# Designing a minibinder against a bacterial DNA methyltransferase

The surface this binder covers is mostly helical, with aromatic side chains, small polar residues and arginines, edged by loops and the start of the target chain. The target is a bacterial DNA methyltransferase, and the binder is a 69-residue miniprotein with four helices.

Target sequence: MDQEKTIGFSELVRSAVKRIPRGRVATYGQIAKLAGNPRAARGVVWILHSSSGKHGLPWHRVINSRGVIALKPGTGLEEQVMRLVDEGVRVEPGGRVDLKKYQWAD

Starting binder: HMSLIEQFQQLLKEVSEKSVIALQQAFEKIPTAKKDEKWLKKNQKKLGLTDRQIEVLVKTFILFDEIAN

Predicted starting complex, target first:
């Protein structure tokens, strides 16, 4: 039972992340809510970084609720910035993205 | 050499699918990195983890907590 809930939530998270349009961003909490568990932002972080390569997920489009790319230098920050900039998203100093302008209106 | 996230992804390929699910559930339910470390060490043998893999997981859990907050 618990394993089936974990698998189901993971699938819902991946489905929601795939729907984020190119050039838009979503927050971890936004994805958790869409996946049916608004308290599960930790689970979204796990799913994005454990399986995004396997599933071809646009993980780079997910940032924190302050509009900040929360990865550290050398852990994926540079790649996420590069991918967002390639899609026309302006990334300001400190890894900041203007959520008013770029957040996905799901 | 490999980033922390790349090391984490490689680790997940080295353990059973059941262990991956158990690790995910523990991370989701145990909201602090120190609690995660204690749980990991307690369950090391059951999960089939080496000491090196625990080190990678602890660092990853700290990073993921920082991302989620």

All structures and outcomes here are computed, not measured, with each effect coming from a comparison of predicted interfaces. Each variant is built on the running best, initially the starting binder. Mutated residues belong to the binder, and the residues they contact belong to the target.

## 1. Positions 24 and 61

Problem: Gln24 touches the target's Thr6 and Trp46 and hydrogen-bonds to Ser10; Phe61 rests on Trp46. Would leucine in place of Gln24 and tyrosine in place of Phe61 beat the running best?

Solution: Probably not; predicted binding falls far short. The binder shifts, leaving Leu24 with only Trp46 and Tyr61 against Arg42. Either mutation could be responsible.

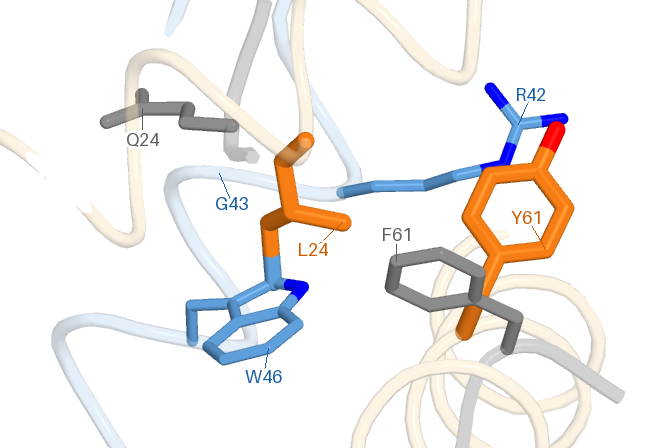
Leu24 and Tyr61 with the target's Arg42, Gly43 and Trp46; old side chains are gray, new ones orange and target residues blue. Dashes in these pictures mark polar contacts in a single prediction; the text goes by what most predictions agree on, which may be fewer bonds.

## 2. Positions 25 and 61

Problem: Gln25, in helix 2, hydrogen-bonds to the target's Thr6 and Asp2 backbone. What's the likely effect of arginine in place of Gln25, with tyrosine in place of Phe61?

Solution: Likely a large loss in binding. Tyr61 hydrogen-bonds to Arg42, but Arg25 finds no stable partner. Arginine may be too long to reproduce glutamine's bonds.

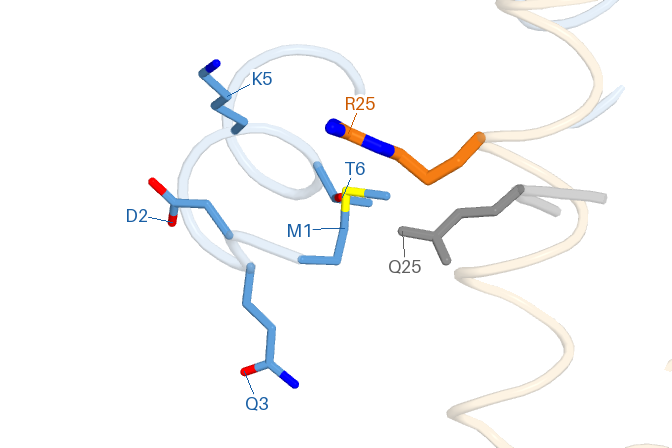
Arg25 with the target's Met1, Asp2, Gln3, Lys5 and Thr6.

## 3. Positions 18 and 25

Problem: Lys18 grazes the target's Gln3, while Gln25 bonds to Asp2 and Thr6. True or false: glutamate in place of Lys18 and arginine in place of Gln25 would boost affinity.

Solution: False; predicted affinity drops sharply. Neither new residue holds a contact, and the binder's Ile21 leaves Thr6 and Ile7, suggesting that this end of helix 2 loosens.

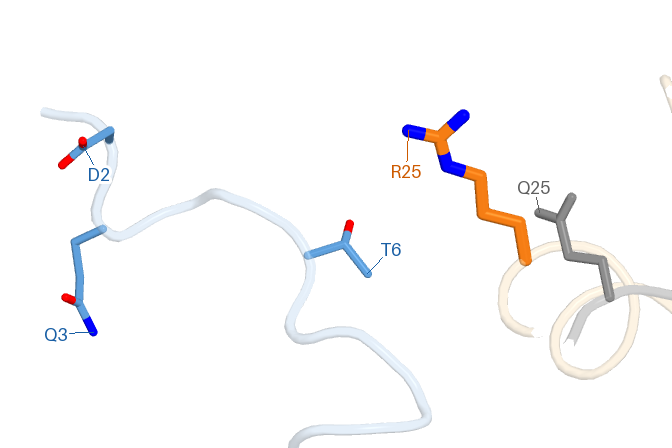
Arg25 with the target's Asp2, Gln3 and Thr6.

## 4. Positions 5 and 61

Problem: Ile5, in helix 1, lies against the target's His49 and Thr75, and Phe61 against Trp46. Would arginine in place of Ile5 and tryptophan in place of Phe61 outdo the running best?

Solution: Probably not; it is predicted to fall short. In a shifted pose, Arg5 only brushes His49 and its neighbours, and Trp61 meets Arg42. The larger side chains may fit less snugly.

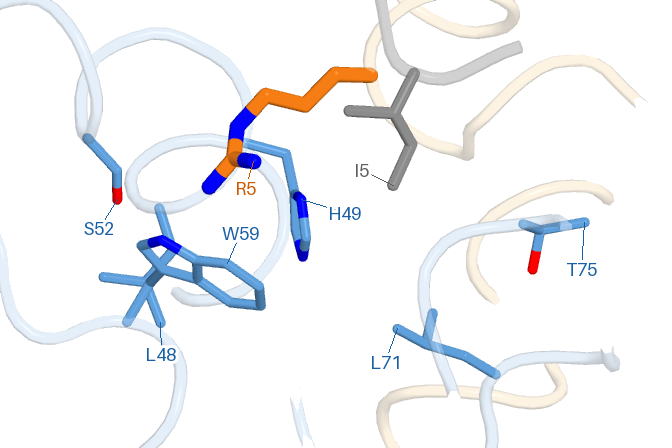
Arg5 with the target's Leu48, His49, Ser52 and Trp59.

## 5. Positions 27 and 64

Problem: Phe27 touches the target's Arg42 and Trp46, bonding to Arg42 through its backbone; Phe64 covers Val45, Trp46 and His49. What should we expect from alanine in place of Phe27 and histidine in place of Phe64?

Solution: Likely no real change in binding. Ala27 retains the backbone bond and Trp46, while His64 keeps the old partners, reaches Arg42 and hydrogen-bonds to His49. Gains may offset the lost bulk.

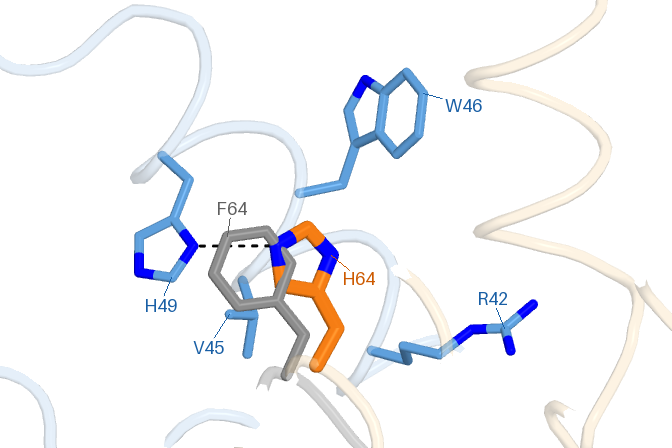
His64 with the target's Arg42, Val45, Trp46 and His49.

## 6. Positions 9 and 65

Problem: Gln9 hydrogen-bonds to the target's His49 backbone, and Asp65 forms a salt bridge with Arg42. True or false: phenylalanine in place of Gln9 and asparagine in place of Asp65 would raise affinity.

Solution: False; modelled affinity falls steeply. Phe9 lies on His49 and Ser50, and Asn65 on Arg42. Simple packing apparently cannot replace the two polar links.

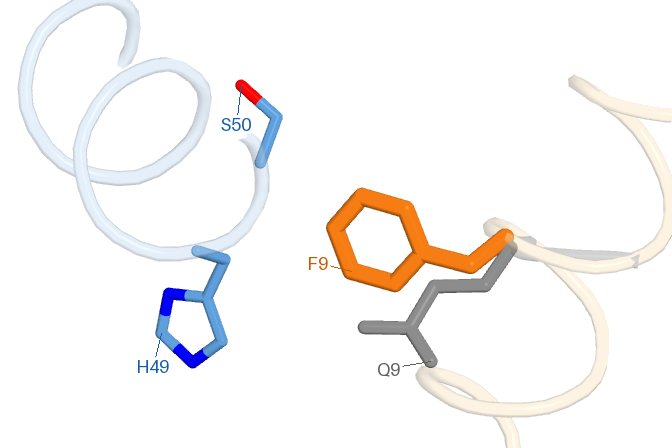
Phe9 with the target's His49 and Ser50.

## 7. Positions 30 and 69

Problem: In a loop, Ile30's backbone bonds to the target's Arg42; the terminal Asn69 skims Arg66. Would threonine in place of Ile30 and serine in place of Asn69 beat the running best?

Solution: Probably not; they are predicted to be even. Thr30 adds a hydrogen bond to Arg42, and Ser69 makes backbone bonds with Asn64 and Arg66. Such bonds may gain little over bonds to water.

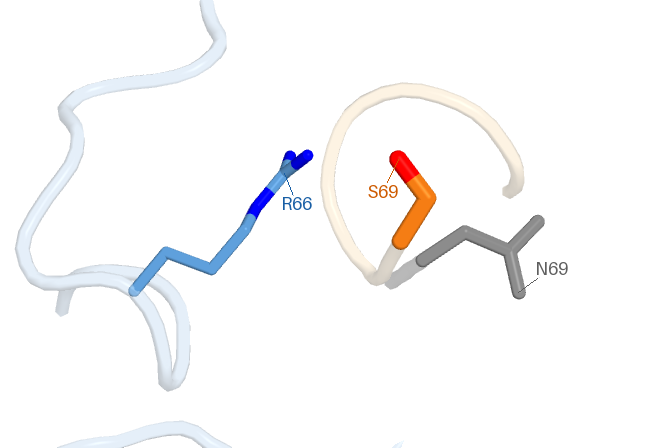
Ser69 with the target's Arg66.

## 8. Positions 27 and 32

Problem: Phe27 spans the target's Arg42 and Trp46, while the loop residue Thr32 has no lasting contact. What's the likely effect of leucine in place of Phe27 and glycine in place of Thr32?

Solution: Binding likely stays about the same. Leu27 touches both partners, though without the backbone bond, and Gly32 grazes Arg42. Position 27 seems not to need a ring.

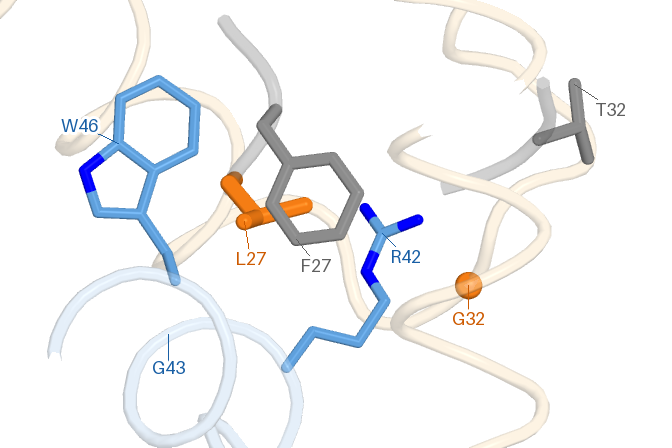
Leu27 and Gly32 with the target's Arg42, Gly43 and Trp46.

## 9. Positions 27 and 64

Problem: Phe27 and Phe64 share the target's Trp46, and Phe64 also reaches His49. True or false: tryptophan in place of Phe27 and isoleucine in place of Phe64 would boost affinity.

Solution: False; predicted affinity goes far down. The pose moves, Trp27 adds Gly43 but loses the backbone bond, and Ile64 misses His49. Crowding at 27 or the missing ring at 64 could explain it.

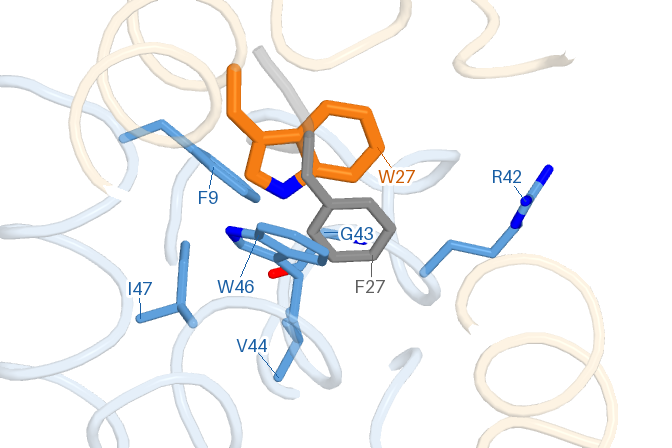
Trp27 with the target's Phe9, Arg42, Gly43 and Trp46.

## 10. Positions 9 and 65

Problem: Gln9 bonds to the target's His49, and Asp65 pairs with Arg42. If built, would a variant with histidine in place of Gln9 and serine in place of Asp65 bind better?

Solution: Probably not; it is expected to bind far worse. Both new residues hydrogen-bond to the old partners, yet the binder shifts. The missing negative charge is a plausible cause, shared with variant 6.

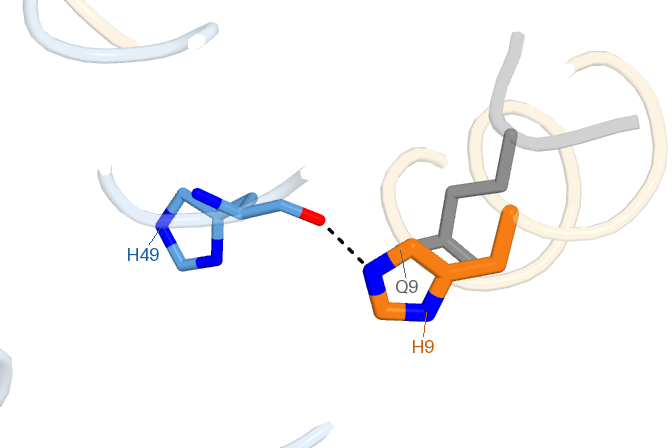
His9 with the target's His49.

## 11. Positions 8 and 24

Problem: Phe8 sits on the target's Trp46, His49 and Ser50; Gln24 reaches Thr6, Ser10 and Trp46. What's the likely effect of tyrosine in place of Phe8 and asparagine in place of Gln24?

Solution: Likely a large loss in binding. Tyr8 keeps its partners, but Asn24 contacts only Trp46, now with a hydrogen bond. Asparagine may be too short, though tyrosine's hydroxyl could also matter.

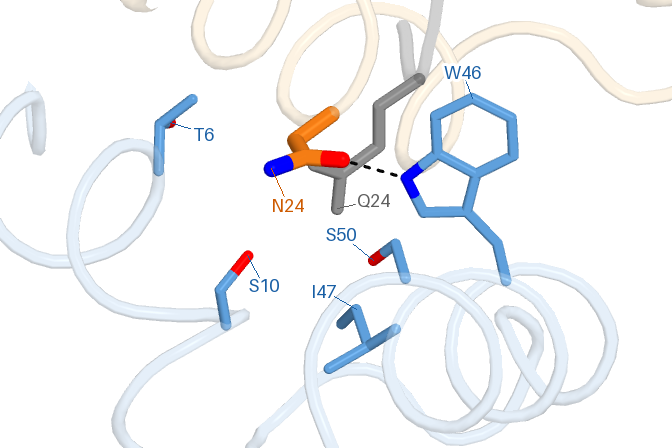
Asn24 with the target's Thr6, Ser10 and Trp46.

## 12. Positions 21 and 27

Problem: Ile21 nestles against the target's Gln3, Thr6 and Ile7, and Phe27 against Arg42 and Trp46. True or false: methionine in place of Ile21 and tyrosine in place of Phe27 would raise affinity.

Solution: False; computed affinity drops heavily. The binder repositions, Met21 holds nothing steadily, and Tyr27 adds Gly43 but loses the backbone bond. As in variant 9, enlarging position 27 may cause crowding.

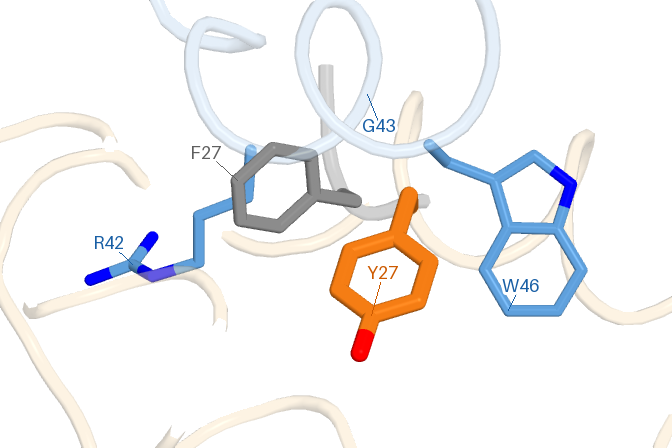
Tyr27 with the target's Arg42, Gly43 and Trp46.

## 13. Positions 25 and 61

Problem: Gln25 bonds to the target's Asp2 and Thr6, and Phe61 touches Trp46. Would arginine in place of Gln25 and isoleucine in place of Phe61 beat the running best?

Solution: Probably not; predicted binding is much weaker. Ile61 only skims Arg42, and Arg25 again goes unpartnered. Three losses with different companion mutations cast suspicion on the arginine.

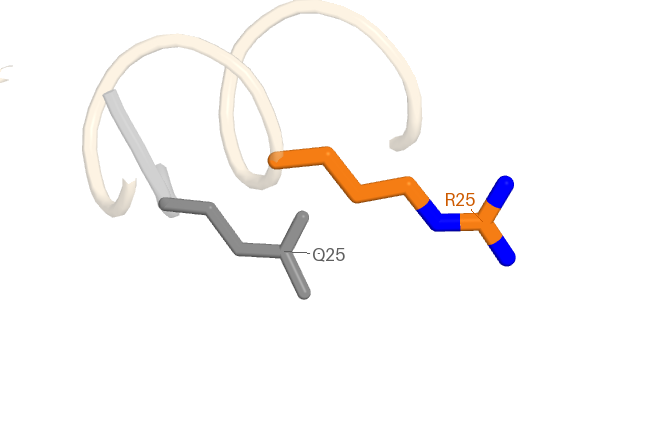
Arg25, with no target residue near enough to draw.

## 14. Positions 24 and 28

Problem: In helix 2, Gln24 contacts the target's Thr6, Ser10 and Trp46, while Glu28 lies over Gly43. What's the likely effect of leucine in place of Gln24 and isoleucine in place of Glu28?

Solution: Likely a gain in binding, and both mutations enter the running best. Leu24 touches Thr6 and Trp46, while Ile28 covers Phe9, Ala40 and Gly43, a nonpolar patch that plausibly prefers hydrocarbon to charge. Leu24 also appeared in variant 1, so its value may depend on its companion.

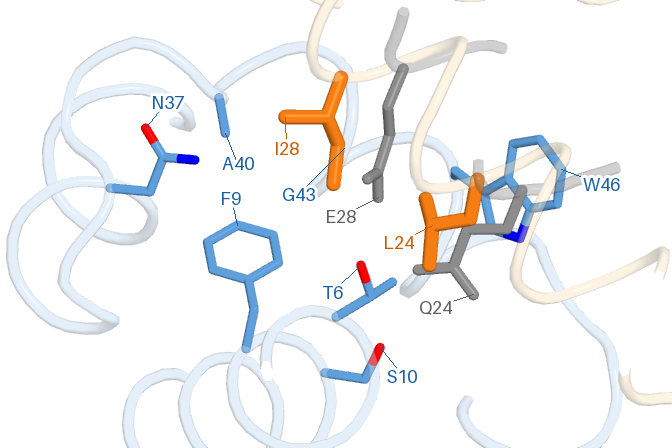
Leu24 and Ile28 with the target's Thr6, Phe9, Ala40, Gly43 and Trp46.

## 15. Positions 67 and 68

Problem: Ending helix 4, Ile67 touches the target's Tyr28, Val45, His49 and Leu71; Ala68 grazes Tyr28, Val45, Asn64 and Ser65. True or false: methionine in place of Ile67 and proline in place of Ala68 would boost affinity.

Solution: False; predicted affinity stays level. Met67 exchanges Tyr28 and Leu71 for Ala70, while Pro68 covers Tyr28, Ala41 and Val45 and makes backbone bonds with Ser65. The trade seems to balance.

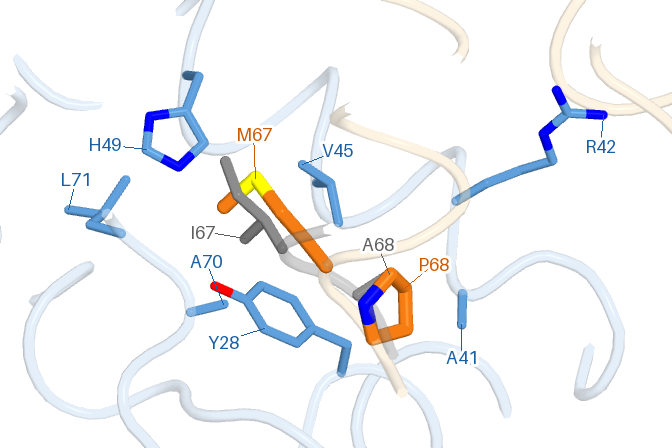
Met67 and Pro68 with the target's Tyr28, Ala41, Val45, His49 and Ala70.

## 16. Positions 27 and 28

Problem: Phe27 contacts the target's Arg42 and Trp46, and Ile28 covers Phe9, Ala40 and Gly43. Would lysine in place of Phe27 and valine in place of Ile28 outdo the running best?

Solution: Probably not; modelled binding falls far short. The pose shifts, Lys27 has only a backbone bond to Arg39, and Val28 loses the patch. Repulsion from Arg42 and valine's shorter reach may both contribute.

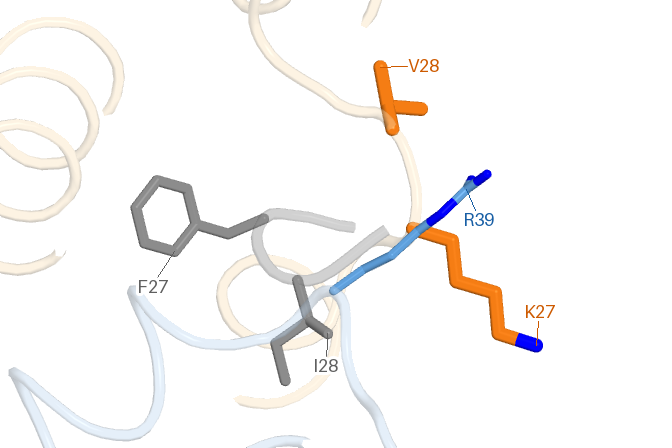
Lys27 and Val28 with the target's Arg39.

## 17. Positions 18 and 33

Problem: Lys18 now makes a backbone hydrogen bond with the target's Gln3, and Ala33, in helix 3, brushes Arg42. What should we expect from leucine in place of Lys18 and glutamate in place of Ala33?

Solution: Likely a large loss in binding. No reliable bound arrangement emerges, so contacts cannot explain the result.

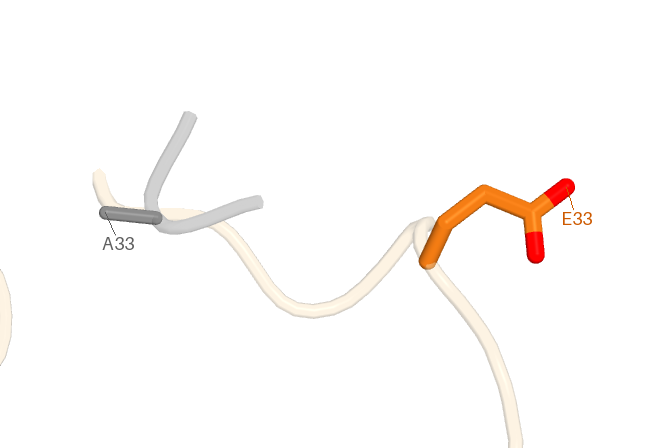
Glu33 overlaid on the earlier pose, with no target residue near enough to draw.

## 18. Positions 28 and 65

Problem: Ile28 covers the patch around the target's Phe9, and Asp65 pairs with Arg42. True or false: lysine in place of Ile28 and glutamine in place of Asp65 would raise affinity.

Solution: False; predicted affinity goes far down. The binder shifts, and neither new residue keeps a contact. Losing nonpolar packing and a salt bridge together probably costs too much.

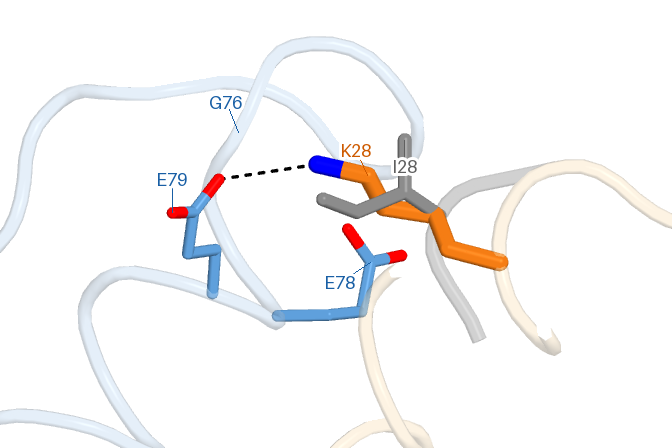
Lys28 with the target's Gly76, Glu78 and Glu79.

## 19. Positions 36 and 68

Problem: Asp36, in helix 3, forms a salt bridge with the target's Arg42, while Ala68 lightly touches Tyr28 and its neighbours. Would leucine in place of Asp36 and arginine in place of Ala68 beat the running best?

Solution: Most likely, yes; predicted binding improves, and both mutations are kept. Leu36 has no steady contact, while Arg68 lies along Tyr28, Ala41 and Arg42. That packing may outweigh the lost bridge and the like charges, but neither mutation is tested alone.

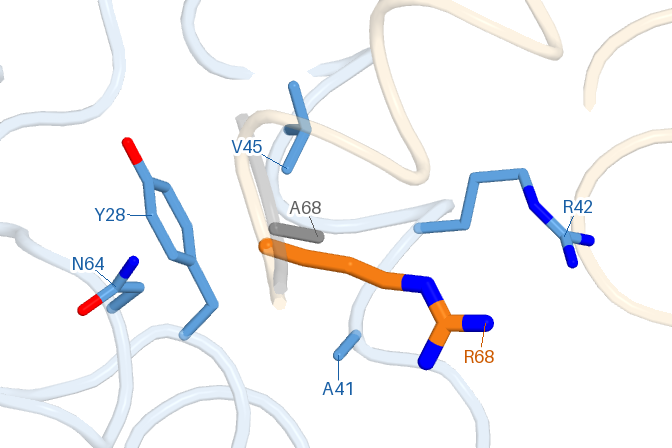
Arg68 with the target's Tyr28, Ala41, Arg42, Val45 and Asn64.

## What this target wants from a binder

The best design overall is variant 19, carrying Leu24, Ile28, Leu36 and Arg68. Its interface is modelled with confidence, and it is predicted to bind far better than the start.

Final binder: HMSLIEQFQQLLKEVSEKSVIALLQAFIKIPTAKKLEKWLKKNQKKLGLTDRQIEVLVKTFILFDEIRN

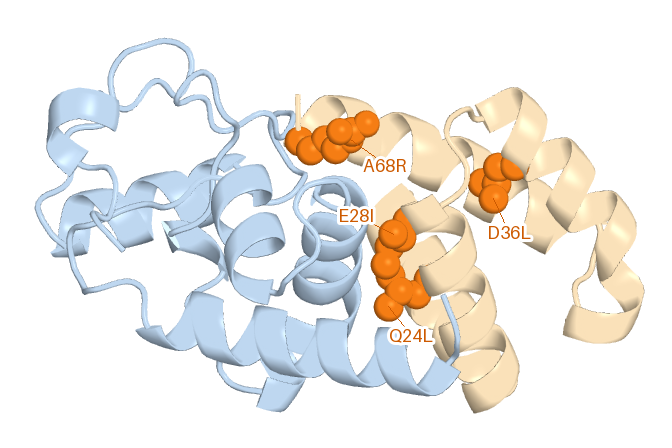
The final complex, with the target pale blue, the binder pale orange and mutated side chains as orange spheres.

Because mutations come in pairs, preferences at single positions are inferences. The predictions favor nonpolar side chains around the target's Trp46, supplied by the binder's Phe8, Leu12, Leu23, Leu24, Phe27 and Phe64. Position 27 appears to tolerate smaller nonpolar residues, and position 64 a histidine ring. Isoleucine suits binder position 28, over the target's Phe9, and position 21, beside Thr6 and Ile7. The binder's Ile67 and long Arg68 cover the target's Tyr28.

The favored polar links run from the binder's Gln25 to the start of the target chain, from Gln9 to the His49 backbone, and from the negatively charged Asp65 to Arg42.

The predictions argue against arginine at binder position 25, enlarging Phe27, lysine at 27 or 28, and neutralizing Asp65. Every variant that replaces Phe61 also fares worse, and extra hydrogen bonds in the binder's loops bring no clear predicted gain.